# Designing a nanobody against a clingfish S100 protein, one residue at a time

A helical surface that is part grease and part charge asks two things of a binder at once. Its nonpolar patches reward side chains that exclude water, while the acidic and amide groups between them need polar partners. A residue that suits one patch may be wrong a few ångströms away.

The target here is Protein S100 from the clingfish Gouania willdenowi, a member of a family of small, helical, calcium-binding proteins. The binder is a nanobody, which reaches the target through its three variable loops, the CDRs. Structures and binding effects alike are computed from models, and no experiment has tested them.

Target sequence: MCDPCQGISETTLAIGLLYKVFHQYAASDDDKEHLSKSEVKTLLTSEIPCLFKDQNDAADQIFSDLDQNGDQKLDFPEFMTLVASLGVIFHEIFHEIEENHNENNEH

Starting nanobody: QVQLQESGGGLVQAGGSLRLSCAASGNLLSLFNMGWYRQAPGKEREFVAAIMIVGLARYADSVKGRFTISRDNAKNTVYLQMNSLKPEDTAVYYCASGWGSYWGQGTQVTVSS

Co-folded model of the target and the binder:
Amino acid sequence: MCDPCQGISETTLAIGLLYKVFHQYAASDDDKEHLSKSEVKTLLTSEIPCLFKDQNDAADQIFSDLDQNGDQKLDFPEFMTLVASLGVIFHEIFHEIEENHNENNEH
Amino acid sequence: QVQLQESGGGLVQAGGSLRLSCAASGNLLSLFNMGWYRQAPGKEREFVAAIMIVGLARYADSVKGRFTISRDNAKNTVYLQMNSLKPEDTAVYYCASGWGSYWGQGTQVTVSS
């Protein structure tokens, strides 16, 4: 199959990696198109340990918030909602780091 | 730890409007999903509205079309715009995060007929 994109951009690579990660963790059981609660928890602790180490309760609650149709599984669109939410969290963390740096410089 | 501070409650006539605010601070994972609950005297606390950090919102059926939840992530503040208020909306309104582990002190909303 031909790749229609010449020169893969960083954004395209990031999206492709997210697709790959979703399916790698979803493949651990019979339903390869959805993530179970345990697969989501494993994904978060393995891929983002800086936020999710020892945060099992947070992972459970995040799963519940994202499972909008109540089927006890996350499809790929719901996974991408998780990714977007984590992106916002990391954006706020980086902004706080920048504010602390600026405060130190003003002294 | 998470700290929550509500404001904007008060007395309003039926059909009127109020806007509640909730300033939050603390662990960003605990702010993943923030919301409003309410409790009238002698009743159980009930869900009103919630909004994820990404901006997706959900509402109790009793307030759909009348209430709008929003958030400003730069200020860690969540808002509840309450329109077309009814006497049955009278309650103490609580801001919550951390899946109910963290609650504000509450703000009184009174809707007179």

Residue numbers simply count along each chain, so they don't follow an antibody numbering scheme. In the starting model, the binder's Phe32 sits in CDR1 against the target's Ile62, Asp65, Leu66 and Ser85. Leu29, also in CDR1, covers Phe52 and Gln55, and Ile53 in CDR2 lies on Ser85, Val88 and Ile89. The target's Asp65 receives hydrogen bonds from the binder's Asn33 and Trp99. Each round changes one residue of the running best, which at first is this starting design.

Round 1. If S101Y is applied to the binder, binding is predicted to go down, so the starting design stays the running best. Ser101 is in CDR3 and has no steady contact with the target. With Tyr there, the model finds no placement it can trust, so new contacts can't be read. A large aromatic ring may simply be too bulky for this spot.

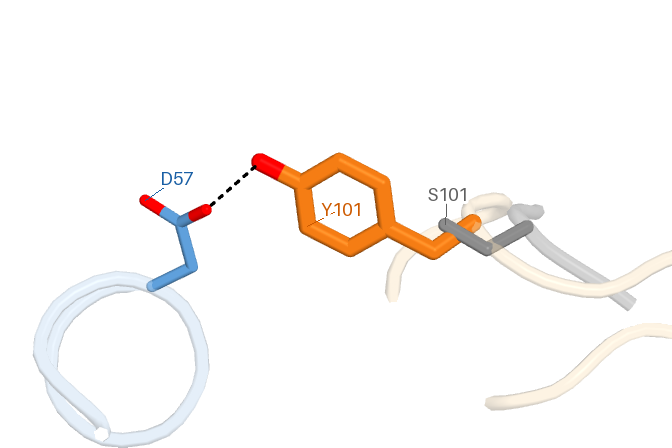
S101Y in CDR3, with the old side chain gray, the new one orange and the target's Asp57 blue. The close-ups each come from a single predicted structure, whose polar contacts are dashed; the text counts only contacts that most of the models share.

Round 2. Binding of this binder to the target, given F32M, drops in the prediction, and the mutation is not kept. Phe32 lies against the target's Ile62, Asp65, Leu66 and Ser85. The Met version gives no dependable pose. Met is also nonpolar, but it is flexible and lacks the flat ring, which may make it a poorer match here.

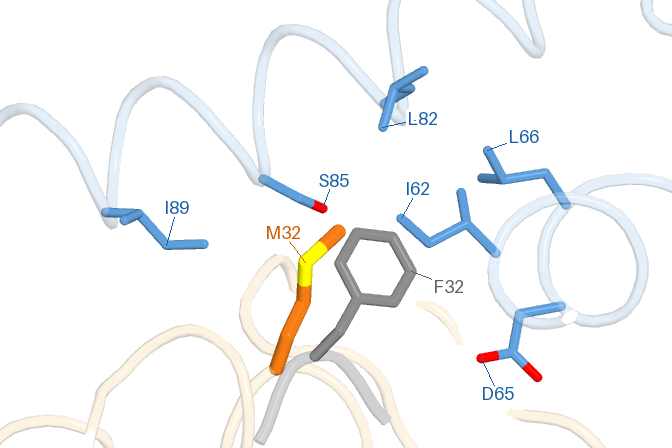
F32M in CDR1, near the target's Ile62, Asp65, Leu66 and Ser85.

Round 3. When F32Y is applied, contact with the target should weaken, according to the model, and the running best is unchanged. Tyr keeps the ring of Phe32 and adds a hydroxyl, yet the binding arrangement is no longer predicted with confidence. The likely problem is a polar group placed among largely nonpolar neighbors such as Ile62 and Leu66.

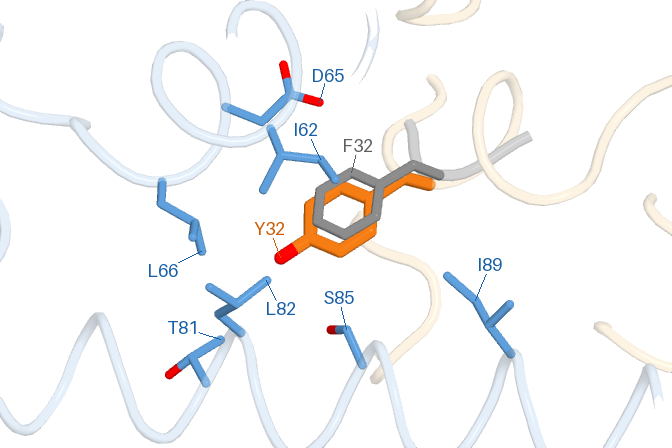
F32Y in CDR1, near the target's Ile62, Asp65, Leu66 and Ser85.

Round 4. The N33L variant's predicted affinity for the target decreases sharply, and Asn33 stays. This CDR1 residue rests on the target's Asp65 and hydrogen-bonds to it. Leu can't make that bond with its side chain, and the model loses any reliable pose. Putting a greasy group beside a negative charge probably costs more than its extra bulk can repay.

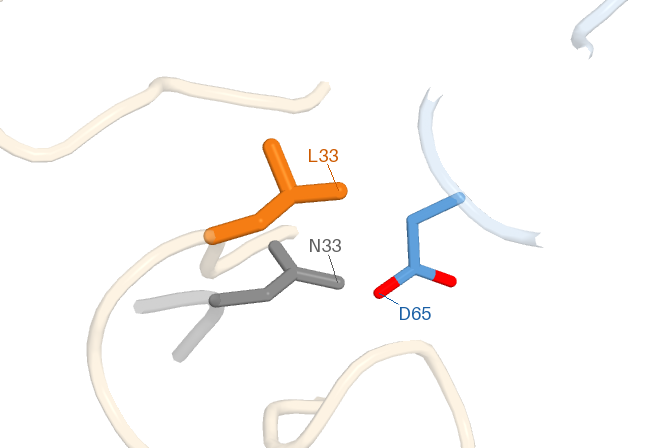
N33L in CDR1, beside the target's Asp65.

Round 5. If F32Q is applied to the binder, binding is expected to go down, and the mutation is dropped. The Phe contacts with Ile62, Asp65, Leu66 and Ser85 have no trustworthy replacement in the Gln model. Gln could in principle hydrogen-bond, but its polar amide is probably a poor substitute for a nonpolar side chain in this position.

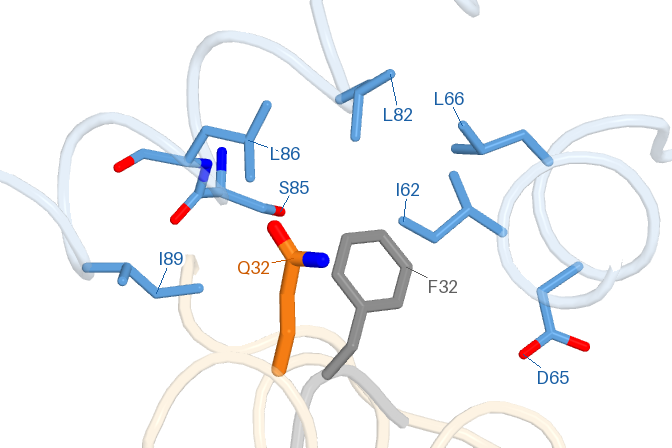
F32Q in CDR1, near the target's Ile62, Asp65, Leu66 and Ser85.

Round 6. Binding of this binder to the target, given W99H, rises in the prediction, and the mutation is carried forward as the new running best. Trp99 in CDR3 offers a hydrogen bond to the target's Asp65. His99 keeps that bond and also packs against Gln61, Ser64 and Asp65, while the binder's Asn27 gains a hydrogen bond to Gln55. A smaller, more polar ring, which can carry positive charge, plausibly suits this acidic, polar patch.

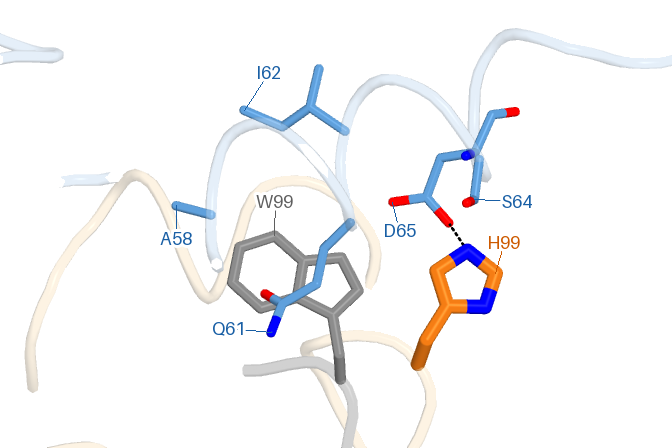
W99H in CDR3, near the target's Gln61, Ser64 and Asp65.

Round 7. When L28Y is applied, contact with the target should persist at about the same strength, by the model's estimate, and the running best keeps Leu28. That CDR1 residue packs on the target's Ile89. Tyr28 reaches further, touching Ile89, Glu92 and Ile93 and hydrogen-bonding to Glu96. Meanwhile, Asn27 loses its bond to Gln55 and His99 its packing on Gln61. The gains and losses may roughly cancel.

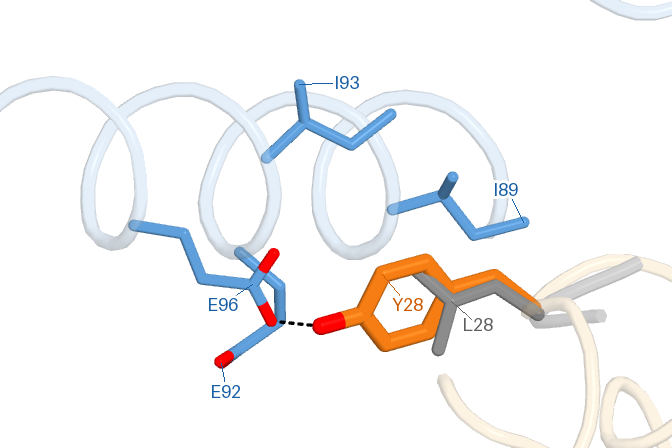
L28Y in CDR1, near the target's Ile89, Glu92, Ile93 and Glu96.

Round 8. The I53F variant's predicted affinity for the target decreases by a large margin, so Ile53 remains. In CDR2, it packs on the target's Ser85 and Val88. With Phe, the model no longer commits to a binding arrangement. Both residues are nonpolar, so the larger, rigid ring is the likelier source of trouble than any change in polarity.

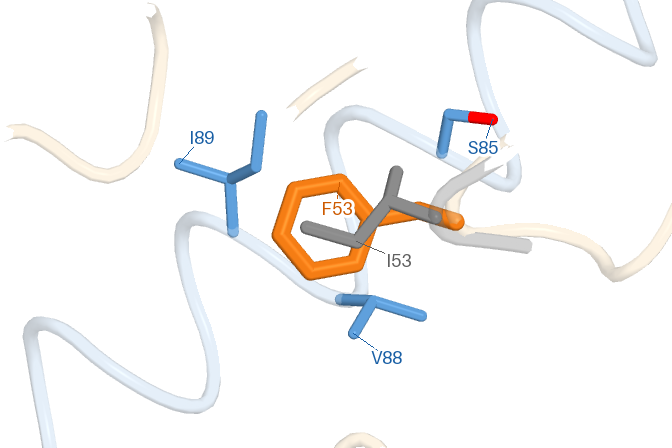
I53F in CDR2, near the target's Ser85, Val88 and Ile89.

Round 9. If L29V is applied to the binder, binding is predicted to go down steeply, and the mutation is set aside. Leu29 in CDR1 now lies against the target's Leu51, Phe52, Gln55 and Ala58. No credible pose emerges with Val, which is still nonpolar but shorter and branched differently. It may not fit the space that Leu occupies.

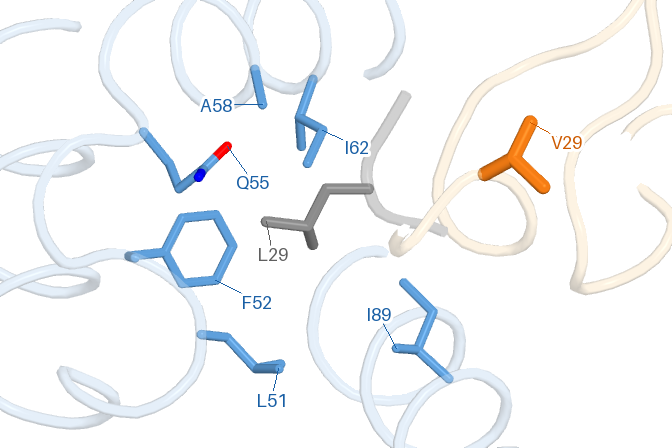
L29V in CDR1, laid onto the earlier design's pose near the target's Leu51, Phe52, Gln55 and Ala58.

Round 10. Binding of this binder to the target, given F32L, drops in the prediction, and Phe32 is retained. This time there is a pose to read: Leu32 packs on the target's Ile62, Ser85 and Ile89, but no longer on Asp65 or Leu66. Elsewhere, Leu29 loses Gln55, and His99 loses its packing on Gln61 and its hydrogen bond to Asp65. Those losses probably outweigh the new contact with Ile89.

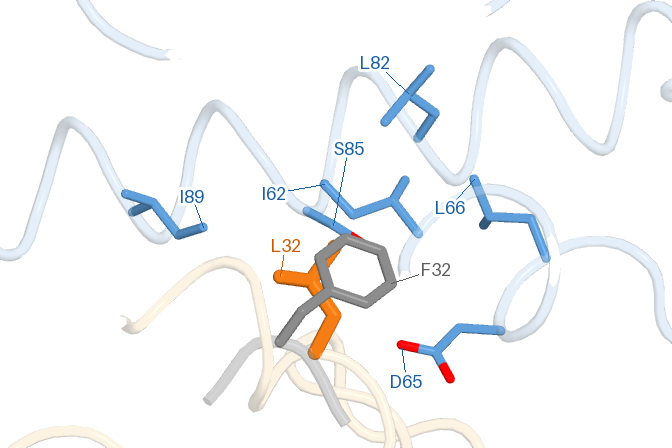
F32L in CDR1, near the target's Ile62, Asp65, Leu66, Ser85 and Ile89.

Round 11. When L29I is applied, contact with the target should weaken greatly, the model suggests, and Leu29 stays in the running best. Its contacts with Leu51, Phe52, Gln55 and Ala58 have no reliable counterpart in the Ile model. Ile has as many carbons as Leu and is just as greasy, so the position of the branch, rather than size or polarity, may be what matters.

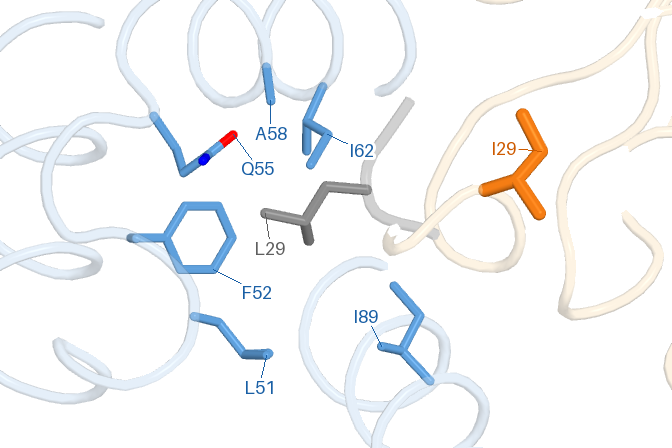
L29I in CDR1, laid onto the earlier design's pose near the target's Leu51, Phe52, Gln55 and Ala58.

Round 12. The N27G variant's predicted affinity for the target decreases markedly, and the mutation is rejected. Asn27 in CDR1 hydrogen-bonds to the target's Gln55. Gly has no side chain with which to replace that bond, and the model offers no pose worth trusting. Losing the polar partner for Gln55 is a reasonable explanation, though Gly's added flexibility could contribute.

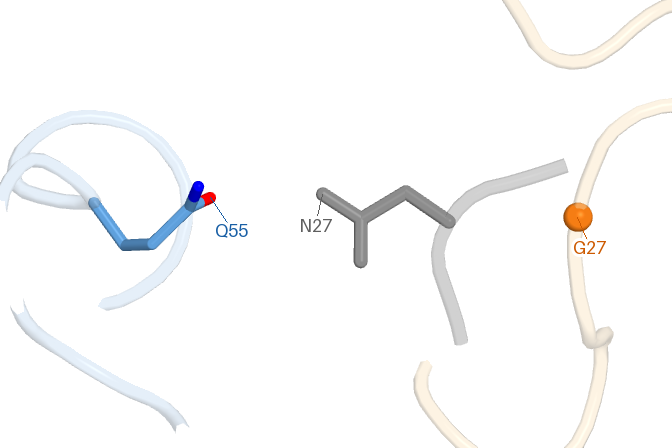
N27G in CDR1, laid onto the earlier design's pose near the target's Gln55.

Round 13. If F32V is applied to the binder, binding is expected to go down substantially, leaving the running best as it was. Phe32 still covers Ile62, Asp65, Leu66 and Ser85 on the target, whereas the Val model yields no secure placement. Val is nonpolar but much smaller than Phe, so it probably leaves part of this surface uncovered.

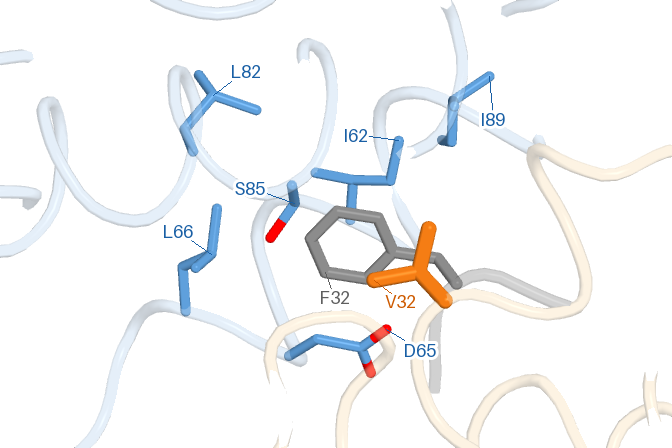
F32V in CDR1, near the target's Ile62, Asp65, Leu66 and Ser85.

Round 14. Binding of this binder to the target, given L29G, drops in the prediction, and the mutation is not adopted. Leu29's packing on Leu51, Phe52, Gln55 and Ala58 shrinks to a faint touch on Ala58 and Gln61. Phe32 gains Leu82, but Asn27 loses its bond to Gln55 and His99 its packing on Gln61. Removing a nonpolar side chain plausibly hurts, yet the contacts don't explain why Gly is predicted to fall less than Val or Ile.

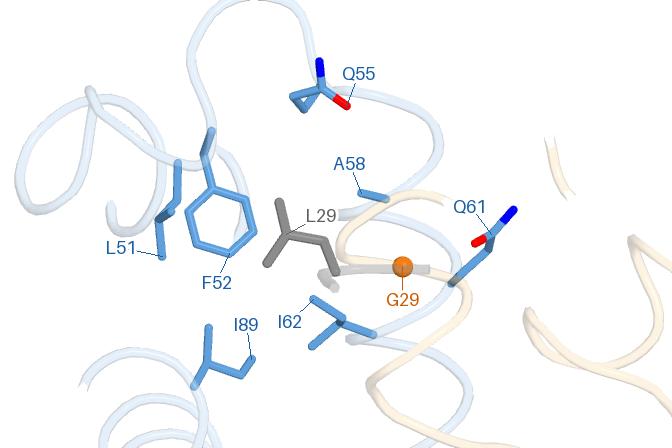
L29G in CDR1, near the target's Leu51, Phe52, Gln55, Ala58 and Gln61.

Round 15. When S30L is applied, contact with the target should strengthen, by the model's estimate, and the design carrying it becomes the running best. Ser30 in CDR1 only grazes the target's Gln61. Leu30 packs on Ala58 instead, and neighboring Leu29 gains Ile62, although His99 loses its packing on Gln61. Replacing a small polar group with a nonpolar one likely helps cover this patch.

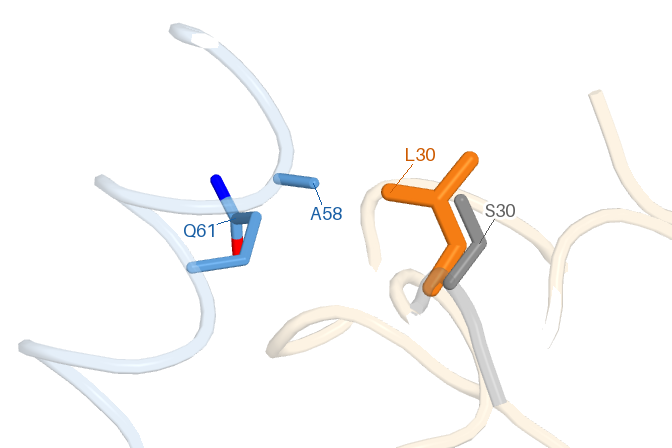
S30L in CDR1, near the target's Ala58 and Gln61.

Round 16. The F32I variant's predicted affinity for the target increases, and the mutation is carried forward. Ile32 keeps Ile62 and Ser85 and picks up Ile89, but gives up Asp65, Leu66 and Leu82. Around it, Leu30 packs on Gln61 and hydrogen-bonds to it through its backbone, and Ser97 also hydrogen-bonds to Gln61. Asn33 loses its bond to Asp65, and Ile53 loses Ile89. The benefit may come from the new polar contacts with Gln61 while position 32 stays nonpolar.

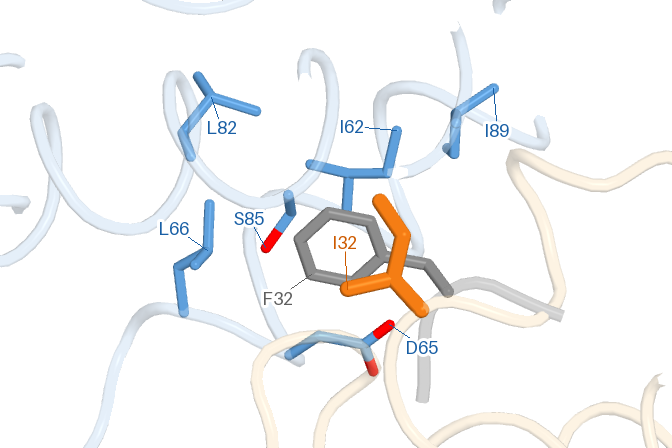
F32I in CDR1, near the target's Ile62, Asp65, Leu66, Ser85 and Ile89.

Round 17. If G98S is applied to the binder, binding is predicted to go down, and Gly98 is kept. This CDR3 residue lightly brushes the target's Gln61 and Asp65. Ser98 packs on Gln61, and His99 gains packing on Asp65, but the hydrogen bonds to Gln61 from Leu30's backbone and from Ser97 disappear. Even a small added side chain may disturb that polar arrangement.

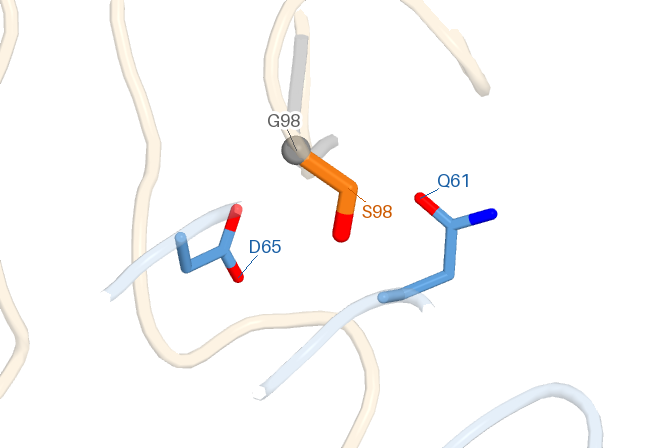
G98S in CDR3, near the target's Gln61 and Asp65.

Round 18. Binding of this binder to the target, given L29F, drops in the prediction, so the mutation is left out. Phe29 still packs on Leu51, Phe52 and Ile62 and adds Leu86 and Ile89, but loses Gln55 and Ala58. Met52 in CDR2 gains Thr81. More nonpolar contact does not help here, perhaps because the bulky ring displaces a better-fitting Leu.

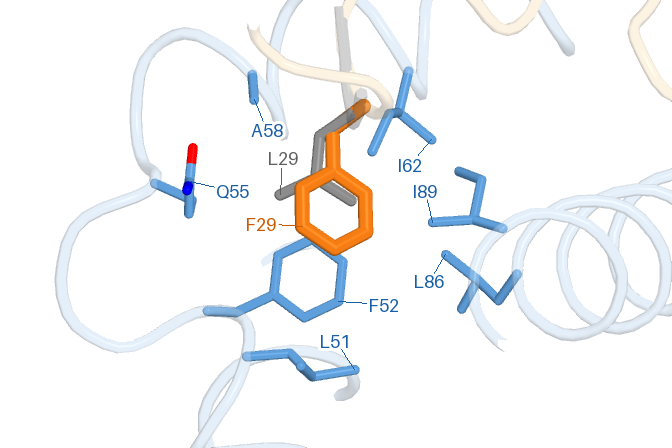
L29F in CDR1, near the target's Leu51, Phe52, Gln55, Ala58, Ile62, Leu86 and Ile89.

The overall best is therefore the design from round 16, which carries W99H, S30L and F32I. It is predicted to bind far better than the starting nanobody, though its modeled interface earns only moderate confidence.

Final nanobody: QVQLQESGGGLVQAGGSLRLSCAASGNLLLLINMGWYRQAPGKEREFVAAIMIVGLARYADSVKGRFTISRDNAKNTVYLQMNSLKPEDTAVYYCASGHGSYWGQGTQVTVSS

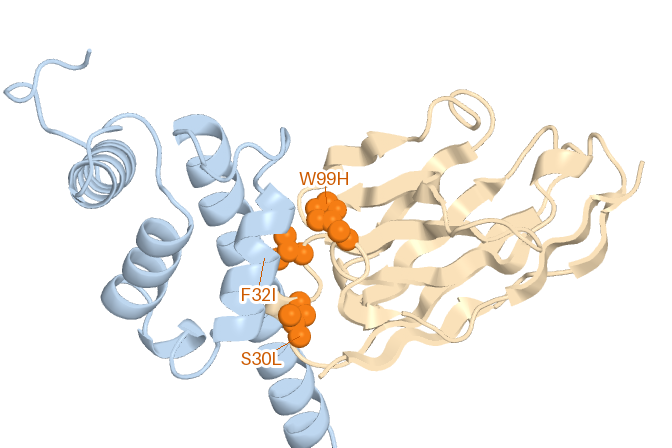
The whole final complex, with the target pale blue, the binder pale orange and the side chains changed from the start shown as orange spheres.

What does this target want from a binder? The predictions favor a nonpolar CDR1 surface with polar contacts at its edges. Position 29 wants Leu specifically: Val, Ile, Gly and Phe all fare worse, so greasiness alone is not enough. Leu30 adds useful nonpolar cover over Ala58. Position 32 should also be nonpolar, but its best residue may depend on its surroundings. Ile is favored once His99 and Leu30 are present and was not tried without them, while Met, Tyr, Gln, Leu and Val all lost to Phe in earlier backgrounds.

The polar positions need equal care. Asn27 answers Gln55 and Asn33 sits against Asp65, and the single replacement tried at each is predicted to be very costly. His99 suits the polar stretch around Ser64 and Asp65 better than Trp. Position 28 tolerates either Leu or Tyr. In CDR2, Ile53 is preferred to Phe against Ser85 and Val88. In CDR3, Gly98 and Ser101 are best left small, judging from one substitution at each. The things to avoid are extra bulk where the fit is already close, and greasy side chains facing Asp65.